# A nanobody against a Bordetella DUF3806 protein

## The starting interface

The target is a DUF3806 domain-containing protein from Bordetella, possibly just one domain of it, and the binder is a 112-residue nanobody. All structures and binding changes here come from a computer model that rates predicted interfaces; none is measured.

Target sequence: MDPKIEALSPAEQQLLDDQFAHADELVQSHTRKPLDGSHEDLVALQRLLDTKTIEPEAQYTLESLGVAFGRVFTKQFPAYHWCMVEDEFGRDPAVQYKQTSLLVFPSQMLLKRVEERTPFTVPGLYEEMRIQLDDIRNEHFPGE

Starting nanobody: EVQLVESGGGLVQAGGSLRLSCVASGISDSSWYLAWYRQPPGNERDWVATIAGWYKAVADSVKGRFTVSRDNAKNTLYLQMNSLEPEDTATYYCWDYASDIWGQGTLVTVSS

Backbone model:
């Protein structure tokens, strides 16, 4: 099956909204400040993870934190937008750079790092992501 | 030490499909870059696709026809090539960004 990049359906939009609301509720329970898409959300997500109250196998929760992480990015960089990517391996939410083949999967970023027990900070991971995406855009998508 | 071994190349008719594999050893960081490049006969090596733990992209020339994926449990990078054309004929190489190591390549020949 050829890969498909599609706009979010209303149900898929609702799922992402629900995941963001889940992340927002958890963050507020610890910091009493709502997520607003600003860079400060990265610090809030870090503080939540530092509590060690999120189980490594809590896939939905970790994916929801990844959605909140991705929203900081799409708010800062409006050339990226949410979409669905369907291929032979499944259908996953992603963030697409303009109409290019560059696809980012923020919902998986925190999940995979926690599952693998890889040391990281949320603000550090965000900066690493920004730098790597700048590099691939400049090298392989010049003029976009 | 990083080692990359490509496989899955061969002769295929235009319009056909192939799946290339790159088995990687010595790579422990799933956030790191792996890429496919190809070198057509008598030409320079061209970028085909990149995958990291959280992003992927393919070259415009293969957009909609080629898909890159990675199975971290097997340390294997895949390139699914559909709707192959004679212009896709090349030696395909796997590359690890961190170590700057290339595999030996696997030849794909697309006949008309």
């Amino acid at each position: 099956m050829d890969p498909k990049i599609e706009a979010l359906s209303p149900a898929e939009q609702q799922l992402l909204d629900d995941q963001f609301a889940h992340a927002d509720e958890l963050v507020q329970s610890h910091t009493r400040k709502p997520l607003d898409g600003s860079h400060e959300d990265l610090v809030a997500l870090q503080r939540l993870l530092d509590t060690k109250t999120i189980e490594p196998e809590a896939q939905y929760t970790l994916e929801s934190l990844g959605v909140a992480f991705g929203r900081v990015f799409t708010k800062q960089f409006p050339a990226y937008h949410w979409c669905m990517v369907e291929d032979e391996f499944g259908r996953d939410p992603a963030v697409q750079y303009k109409q290019t083949s560059l696809l980012v999967f923020p919902s998986q970023m925190l999940l995979k790092r926690v599952e693998e027990r890889t040391p990281f900070t949320v603000p550090g991971l965000y900066e690493e992501m920004r730098i790597q995406l700048d590099d691939i855009r400049n090298e392989h998508f010049p003029g976009e | 030490e990083v080692q990359l071994v490509e496989s899955g190349g061969g002769l295929v008719q235009a319009g056909g499909s192939l799946r290339l594999s790159c088995v990687a050893s010595g790579i422990s960081d799933s956030s790191w870059y792996l890429a496919w490049y190809r070198q057509p006969p008598g030409n320079e090596r061209d970028w085909v696709a990149t995958i990291a733990g959280w992003y992927k992209a393919v070259a415009d020339s293969v957009k909609g026809r080629f898909t890159v994926s990675r199975d971290n449990a097997k340390n294997t990078l895949y390139l699914q090539m559909n709707s192959l054309e004679p212009e896709d004929t090349a030696t395909y190489y796997c590359w690890d960004y961190a170590s700057d190591i290339w595999g030996q390549g696997t030849l794909v020949t697309v006949s008309s």

Numbering runs sequentially along each chain, without an antibody scheme. The nanobody sits sideways on the target. Its CDR2 residues Trp54 and Tyr55 meet a largely hydrophobic surface, while its backbone from positions 54 to 58 hydrogen-bonds to a target loop running from Ser101 to Phe105. Framework Trp47 rests on the target's His140 and Phe141.

Each design modifies the incumbent, the best design so far, and is compared with it.

## CDR2 and its neighbors

The first design combines Y33F, W54Y and K56H. Tyr33 has no steady contact, Trp54 lies against the target's Val104, Met109, Met129, Gln132 and Leu133, and Lys56 pairs with its Asp87 and rests on its Phe105. Predicted affinity is far lower. The model cannot place this nanobody reliably, and no substitution can be singled out.

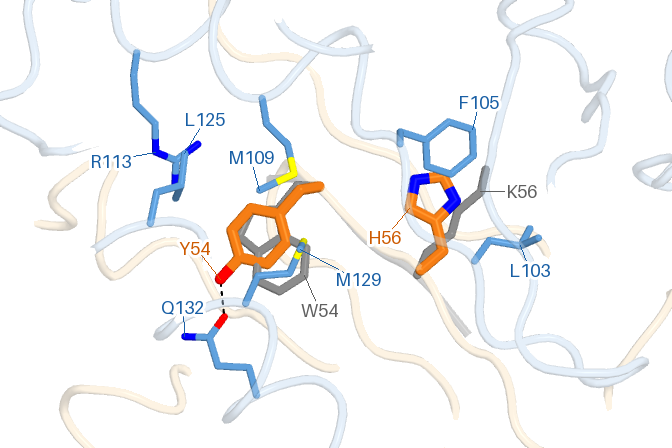
W54Y and K56H near the target's Phe105, Met109 and Met129, with old side chains gray, new ones orange and target residues blue. Here and below, any dashes link polar atoms that lie close in one sampled model; some don't hold up in repeat predictions, and the text doesn't count them.

Next come S30R, G53T and A57S. Ser30 hydrogen-bonds to the target's Glu116, Gly53 grazes its Lys112, and Ala57 sits against its Leu102 and Phe141. The design scores far below the incumbent, with no dependable binding mode. A hydroxyl at 57 may suit those nonpolar neighbors poorly.

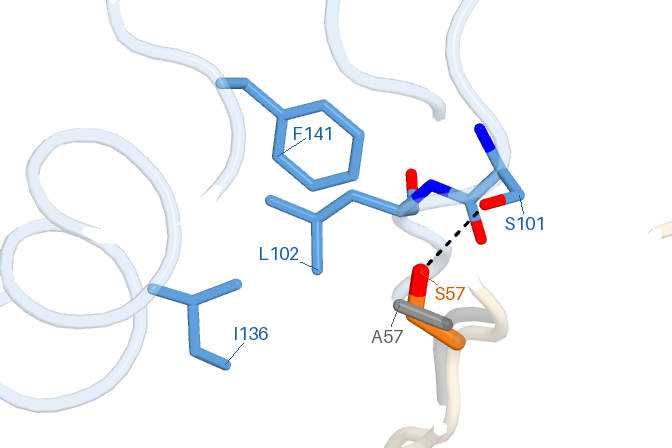
A57S beside the target's Leu102 and Phe141.

Another design joins Y33F to K56F and A57D, altering the untethered Tyr33, the Lys56 that pairs with target Asp87, and the Ala57 beside target Leu102. It is expected to be a much weaker binder. Its placement is uncertain, but removing a salt bridge and putting charge among hydrophobic residues are both plausible costs.

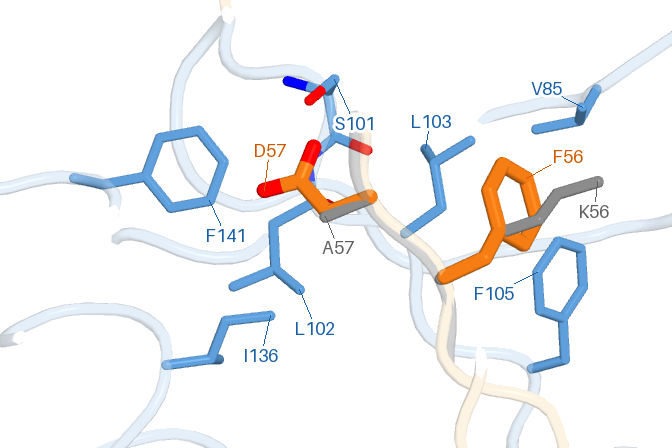
K56F and A57D overlaid on the incumbent's pose, near the target's Leu102, Phe105 and Phe141.

T50E, Y55E and V58K follow. Thr50 touches the target's Ile136, Tyr55 covers its Val104, Leu133 and Ile136, and the Val58 backbone bonds to its Ser101. The trio is predicted to diminish binding sharply, and no trustworthy complex emerges. Two carboxylates facing nonpolar surface would probably be expensive to strip of water.

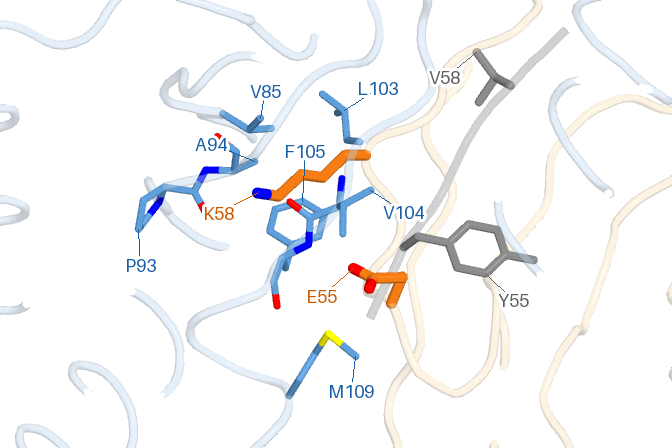
Y55E and V58K overlaid on the incumbent's pose, near the target's Leu103, Val104 and Phe105.

A52S adds a hydroxyl to an alanine with no steady target contact. This design scores far above the incumbent and replaces it. Ser52 makes no steady contact either, and Ser30 loses its bond to target Glu116, so the contacts do not explain the gain. The serine might help shape the loop.

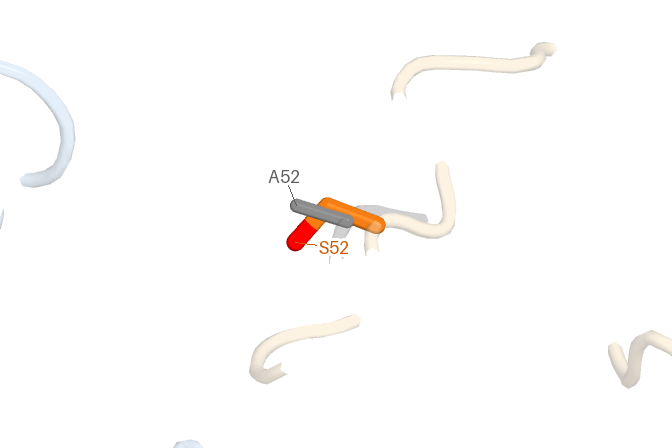
A52S, with no target residue close enough to be drawn.

G53L, W54L and V58H alter the glycine now skimming target Gln108, the tryptophan on the hydrophobic patch, and the valine bonded to target Ser101. The design is predicted to bind much worse. Leu53 reaches the target's Lys112 and both backbone bonds survive, but Leu54 retains only Met109 among its packing partners. Leucine may fill too little of the patch, though three substitutions share the result.

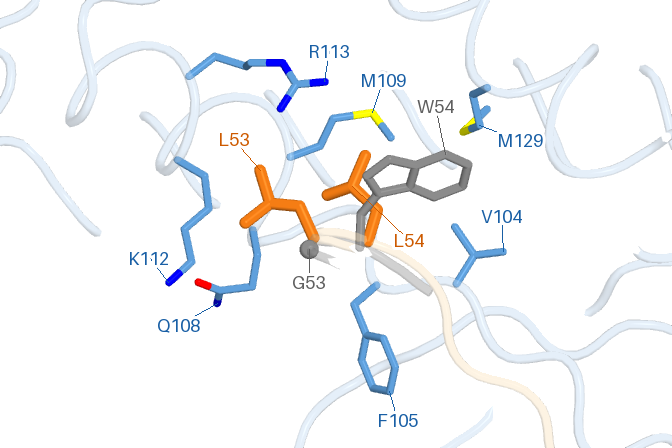
W54L and G53L near the target's Val104, Met109 and Lys112.

## The hydrophobic patch and its edges

W54F shrinks the ring that spans the target's Val104, Met109, Met129, Gln132 and Leu133. Predicted affinity is higher, making this the incumbent. Phe54 trades Val104 and Leu133 for Leu125 and Glu128, and gives up its backbone bond to Phe105. Ser52 now hydrogen-bonds to target Gln132 and the Gly53 backbone to target Arg113, although the Lys56 salt bridge drops out. The smaller ring probably seats better against the target's helices.

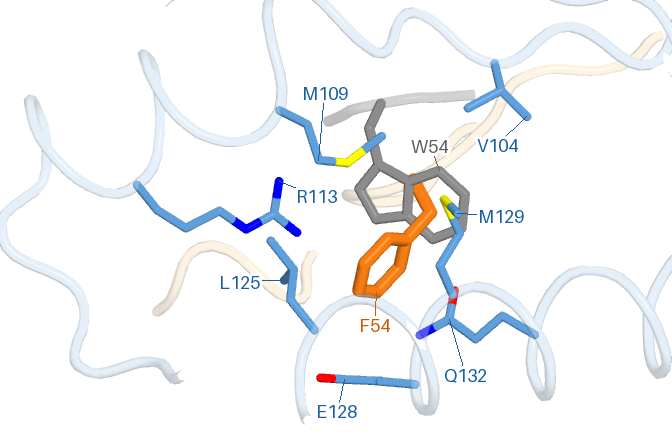
W54F among the target's Met109, Leu125, Met129 and Gln132.

K56G removes the side chain resting on target Phe105, at a position whose backbone bonds to target Leu103. The design scores well below the incumbent. The backbone bond persists, but the packing disappears, and Phe54 shifts away from target Leu125. Lysine's long nonpolar stem likely matters, and glycine may also loosen the loop.

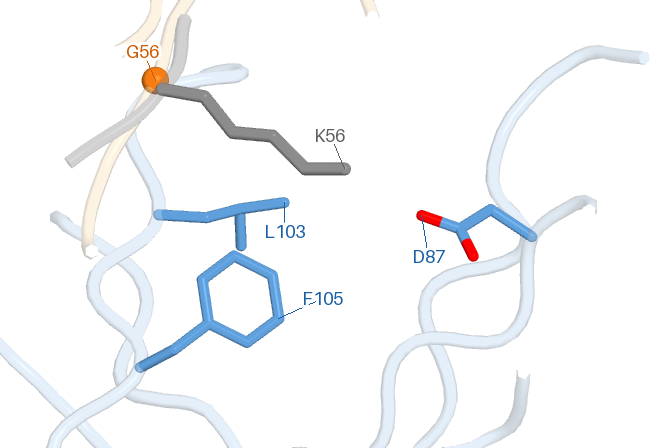
K56G beside the target's Asp87, Leu103 and Phe105.

T50W enlarges a threonine that now only brushes target Ile136. A much weaker binder is expected. Trp50 does contact the target's Ile136 and His140, but Ser52 and Gly53 lose their hydrogen bonds and Phe54 leaves target Leu125. The added bulk seems to displace CDR2, so a new contact can cost more than it earns.

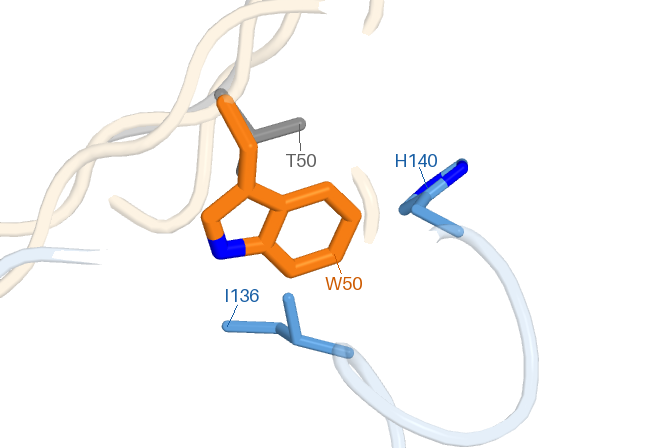
T50W next to the target's Ile136 and His140.

F54H changes the ring lying on the target's Met109, Leu125 and Met129. Predicted affinity is much lower, and the model settles on no clear arrangement. Histidine is aromatic, but its polar nitrogens probably find few partners among these side chains.

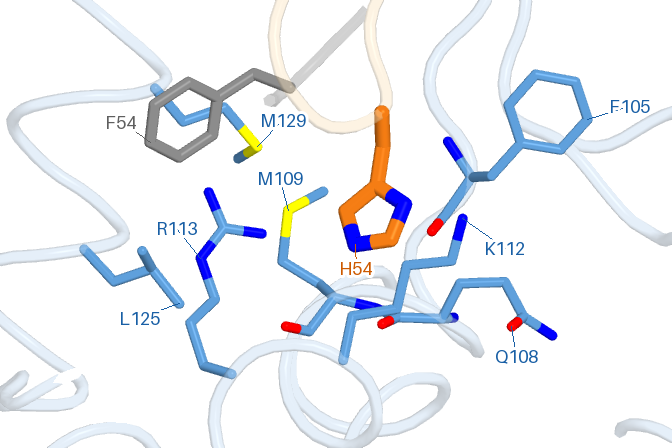
F54H overlaid on the incumbent's pose, near the target's Met109, Leu125 and Met129.

Y55D replaces the tyrosine now covering the target's Leu102, Gln132, Leu133 and Ile136. This substitution is predicted to diminish binding greatly, leaving the docking uncertain. A short, charged side chain presumably cannot cover that greasy surface, consistent with the earlier design containing Y55E.

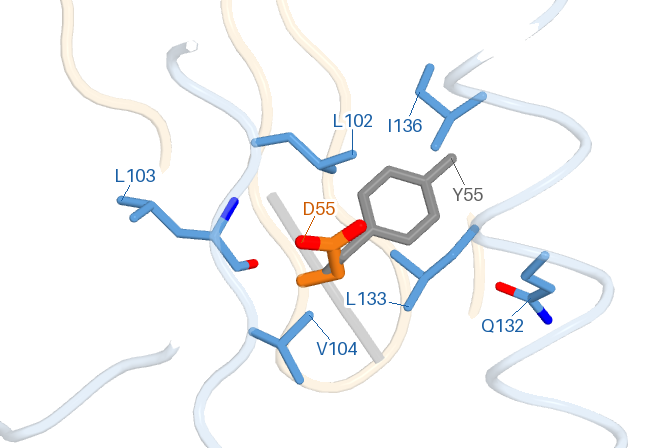
Y55D overlaid on the incumbent's pose, near the target's Leu102, Leu133 and Ile136.

## The three loops along the target's helices

S30N, Y33F and A57G arrive together. Ser30 grazes target Thr118, Tyr33 now leans on target Gln132, and Ala57 still meets target Leu102 and Phe141. The design scores far below the incumbent and lacks a credible placement. Losing alanine's methyl may leave a gap, but this is not isolated.

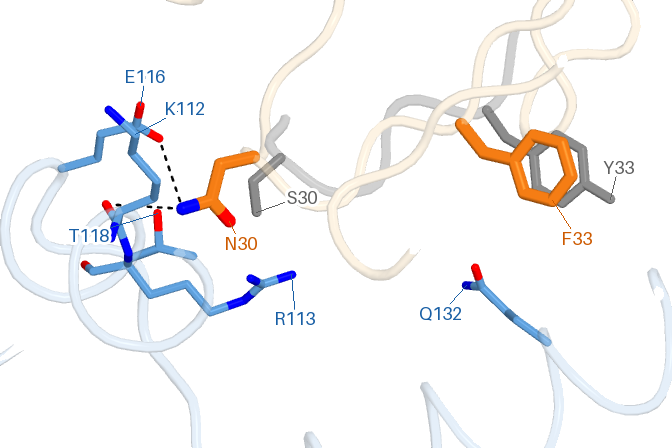
S30N and Y33F near the target's Glu116, Thr118 and Gln132.

Y33W, G53S and Y97K span all three loops. Tyr33 touches target Gln132, the Gly53 backbone bonds to target Arg113, and Tyr97 has no steady partner. The combination is predicted to boost binding and becomes the incumbent. Trp33 extends to the target's Asp135, Lys97 forms salt bridges with its Asp135 and Glu139, and Ser53 only skims its Arg113. Matching this acidic stretch with a positive charge is a plausible benefit, though the credit cannot be divided.

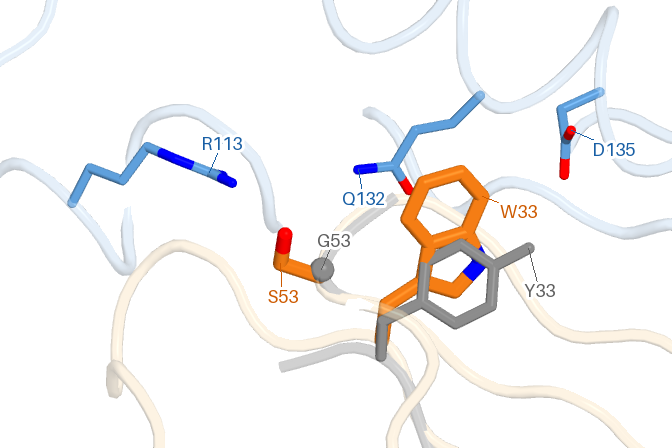
Y33W and G53S near the target's Arg113, Gln132 and Asp135.

S30Q, F54Y and K97F change the serine against target Thr118, the phenylalanine in the patch, and the lysine paired with target Asp135 and Glu139. The design is predicted to bind worse. Gln30 and Tyr54 keep the same partners, whereas Phe97 has no steady ones. The lost salt bridges are the clearest suspect, but a hydroxyl in the patch could also contribute.

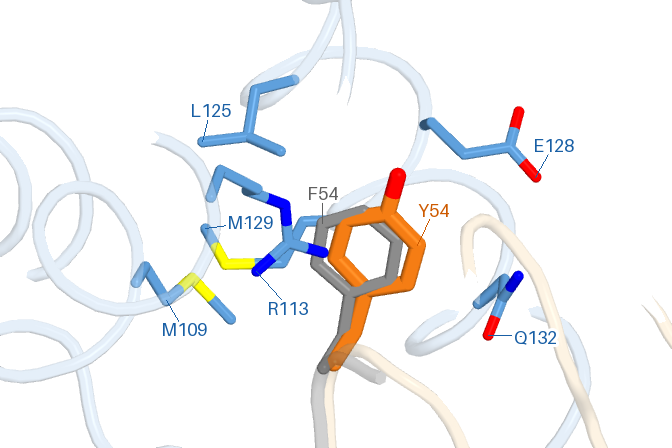
F54Y among the target's Met109, Leu125 and Met129.

Y55F removes the hydroxyl from the ring covering the target's Leu102, Gln132, Leu133 and Ile136. Predicted affinity is essentially unchanged, and the incumbent stays. Phe55 keeps those partners, suggesting that the ring does the work.

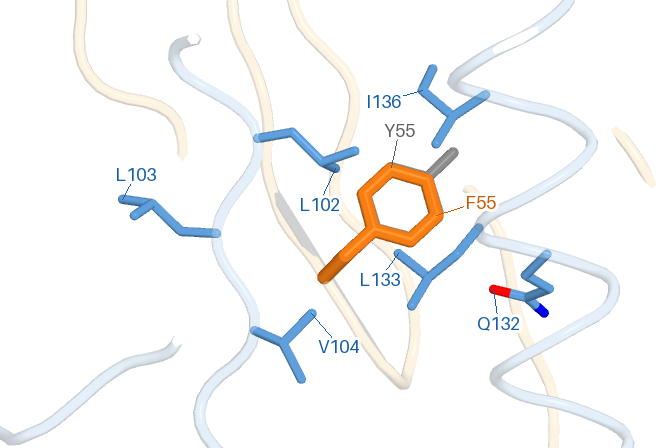
Y55F beside the target's Leu102, Leu133 and Ile136.

S52H enlarges the serine that hydrogen-bonds to target Gln132. The design scores below the incumbent. His52 keeps that bond and adds packing, but Trp33 and Lys97 both lose target Asp135. The larger side chain may nudge the neighboring loops out of position.

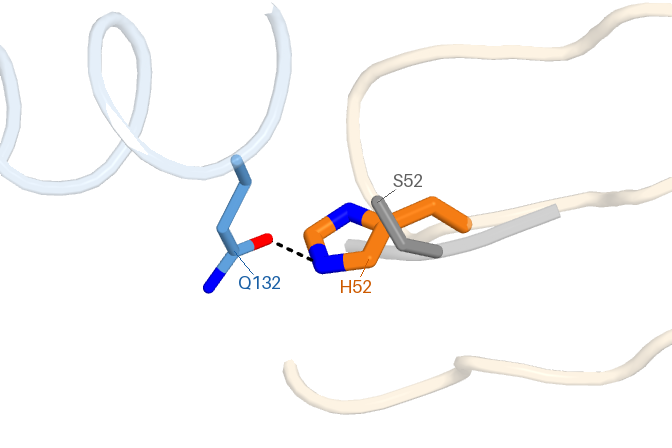
S52H beside the target's Gln132.

S30Y, F54M and A57N replace the serine on target Thr118, the ring in the patch, and the alanine against target Leu102 and Phe141. The design is expected to be a far weaker binder, with no convincing complex. Flexible methionine may fill the patch less well than a ring, and asparagine may be too polar for position 57, but neither is tested alone.

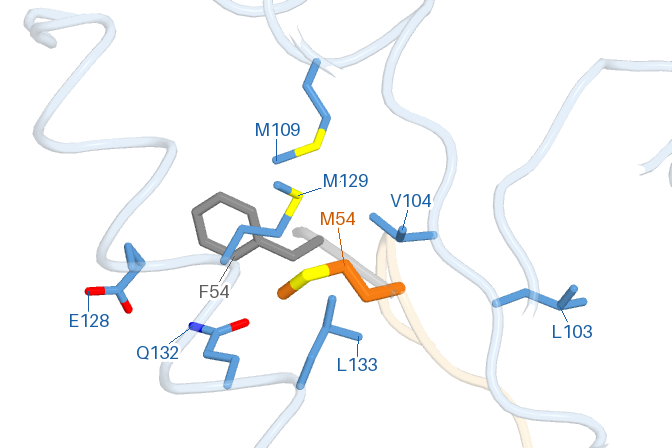
F54M near the target's Val104, Met109 and Met129.

## What the target asks of a binder

The best design carries Y33W, A52S, G53S, W54F and Y97K. It scores far above the start, and its interface is modelled with confidence, with Lys56 again paired with target Asp87.

Final nanobody: EVQLVESGGGLVQAGGSLRLSCVASGISDSSWWLAWYRQPPGNERDWVATISSFYKAVADSVKGRFTVSRDNAKNTLYLQMNSLEPEDTATYYCWDKASDIWGQGTLVTVSS

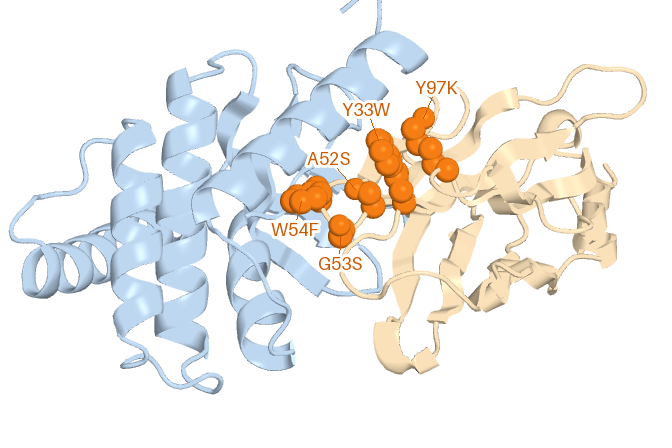
The final complex, with the target pale blue, the nanobody pale orange and side chains that differ from the start as orange spheres.

The predictions favor an interface centered on CDR2, supported by framework Trp47. Position 54 prefers phenylalanine against the target's Met109, Leu125 and Met129. Position 55 takes tyrosine or phenylalanine over its Leu102, Leu133 and Ile136. Lys56 supplies packing and charge beside the target loop, and serine is the best residue tried at 52. With less certainty, because they change only in combinations, the predictions favor alanine at 57, tryptophan at 33 and lysine at 97, facing the target's Asp135 and Glu139.

They argue against histidine at 54, acidic residues at 55, glycine at 56, and bulky side chains at 50 or 52, where added contacts come at the expense of others.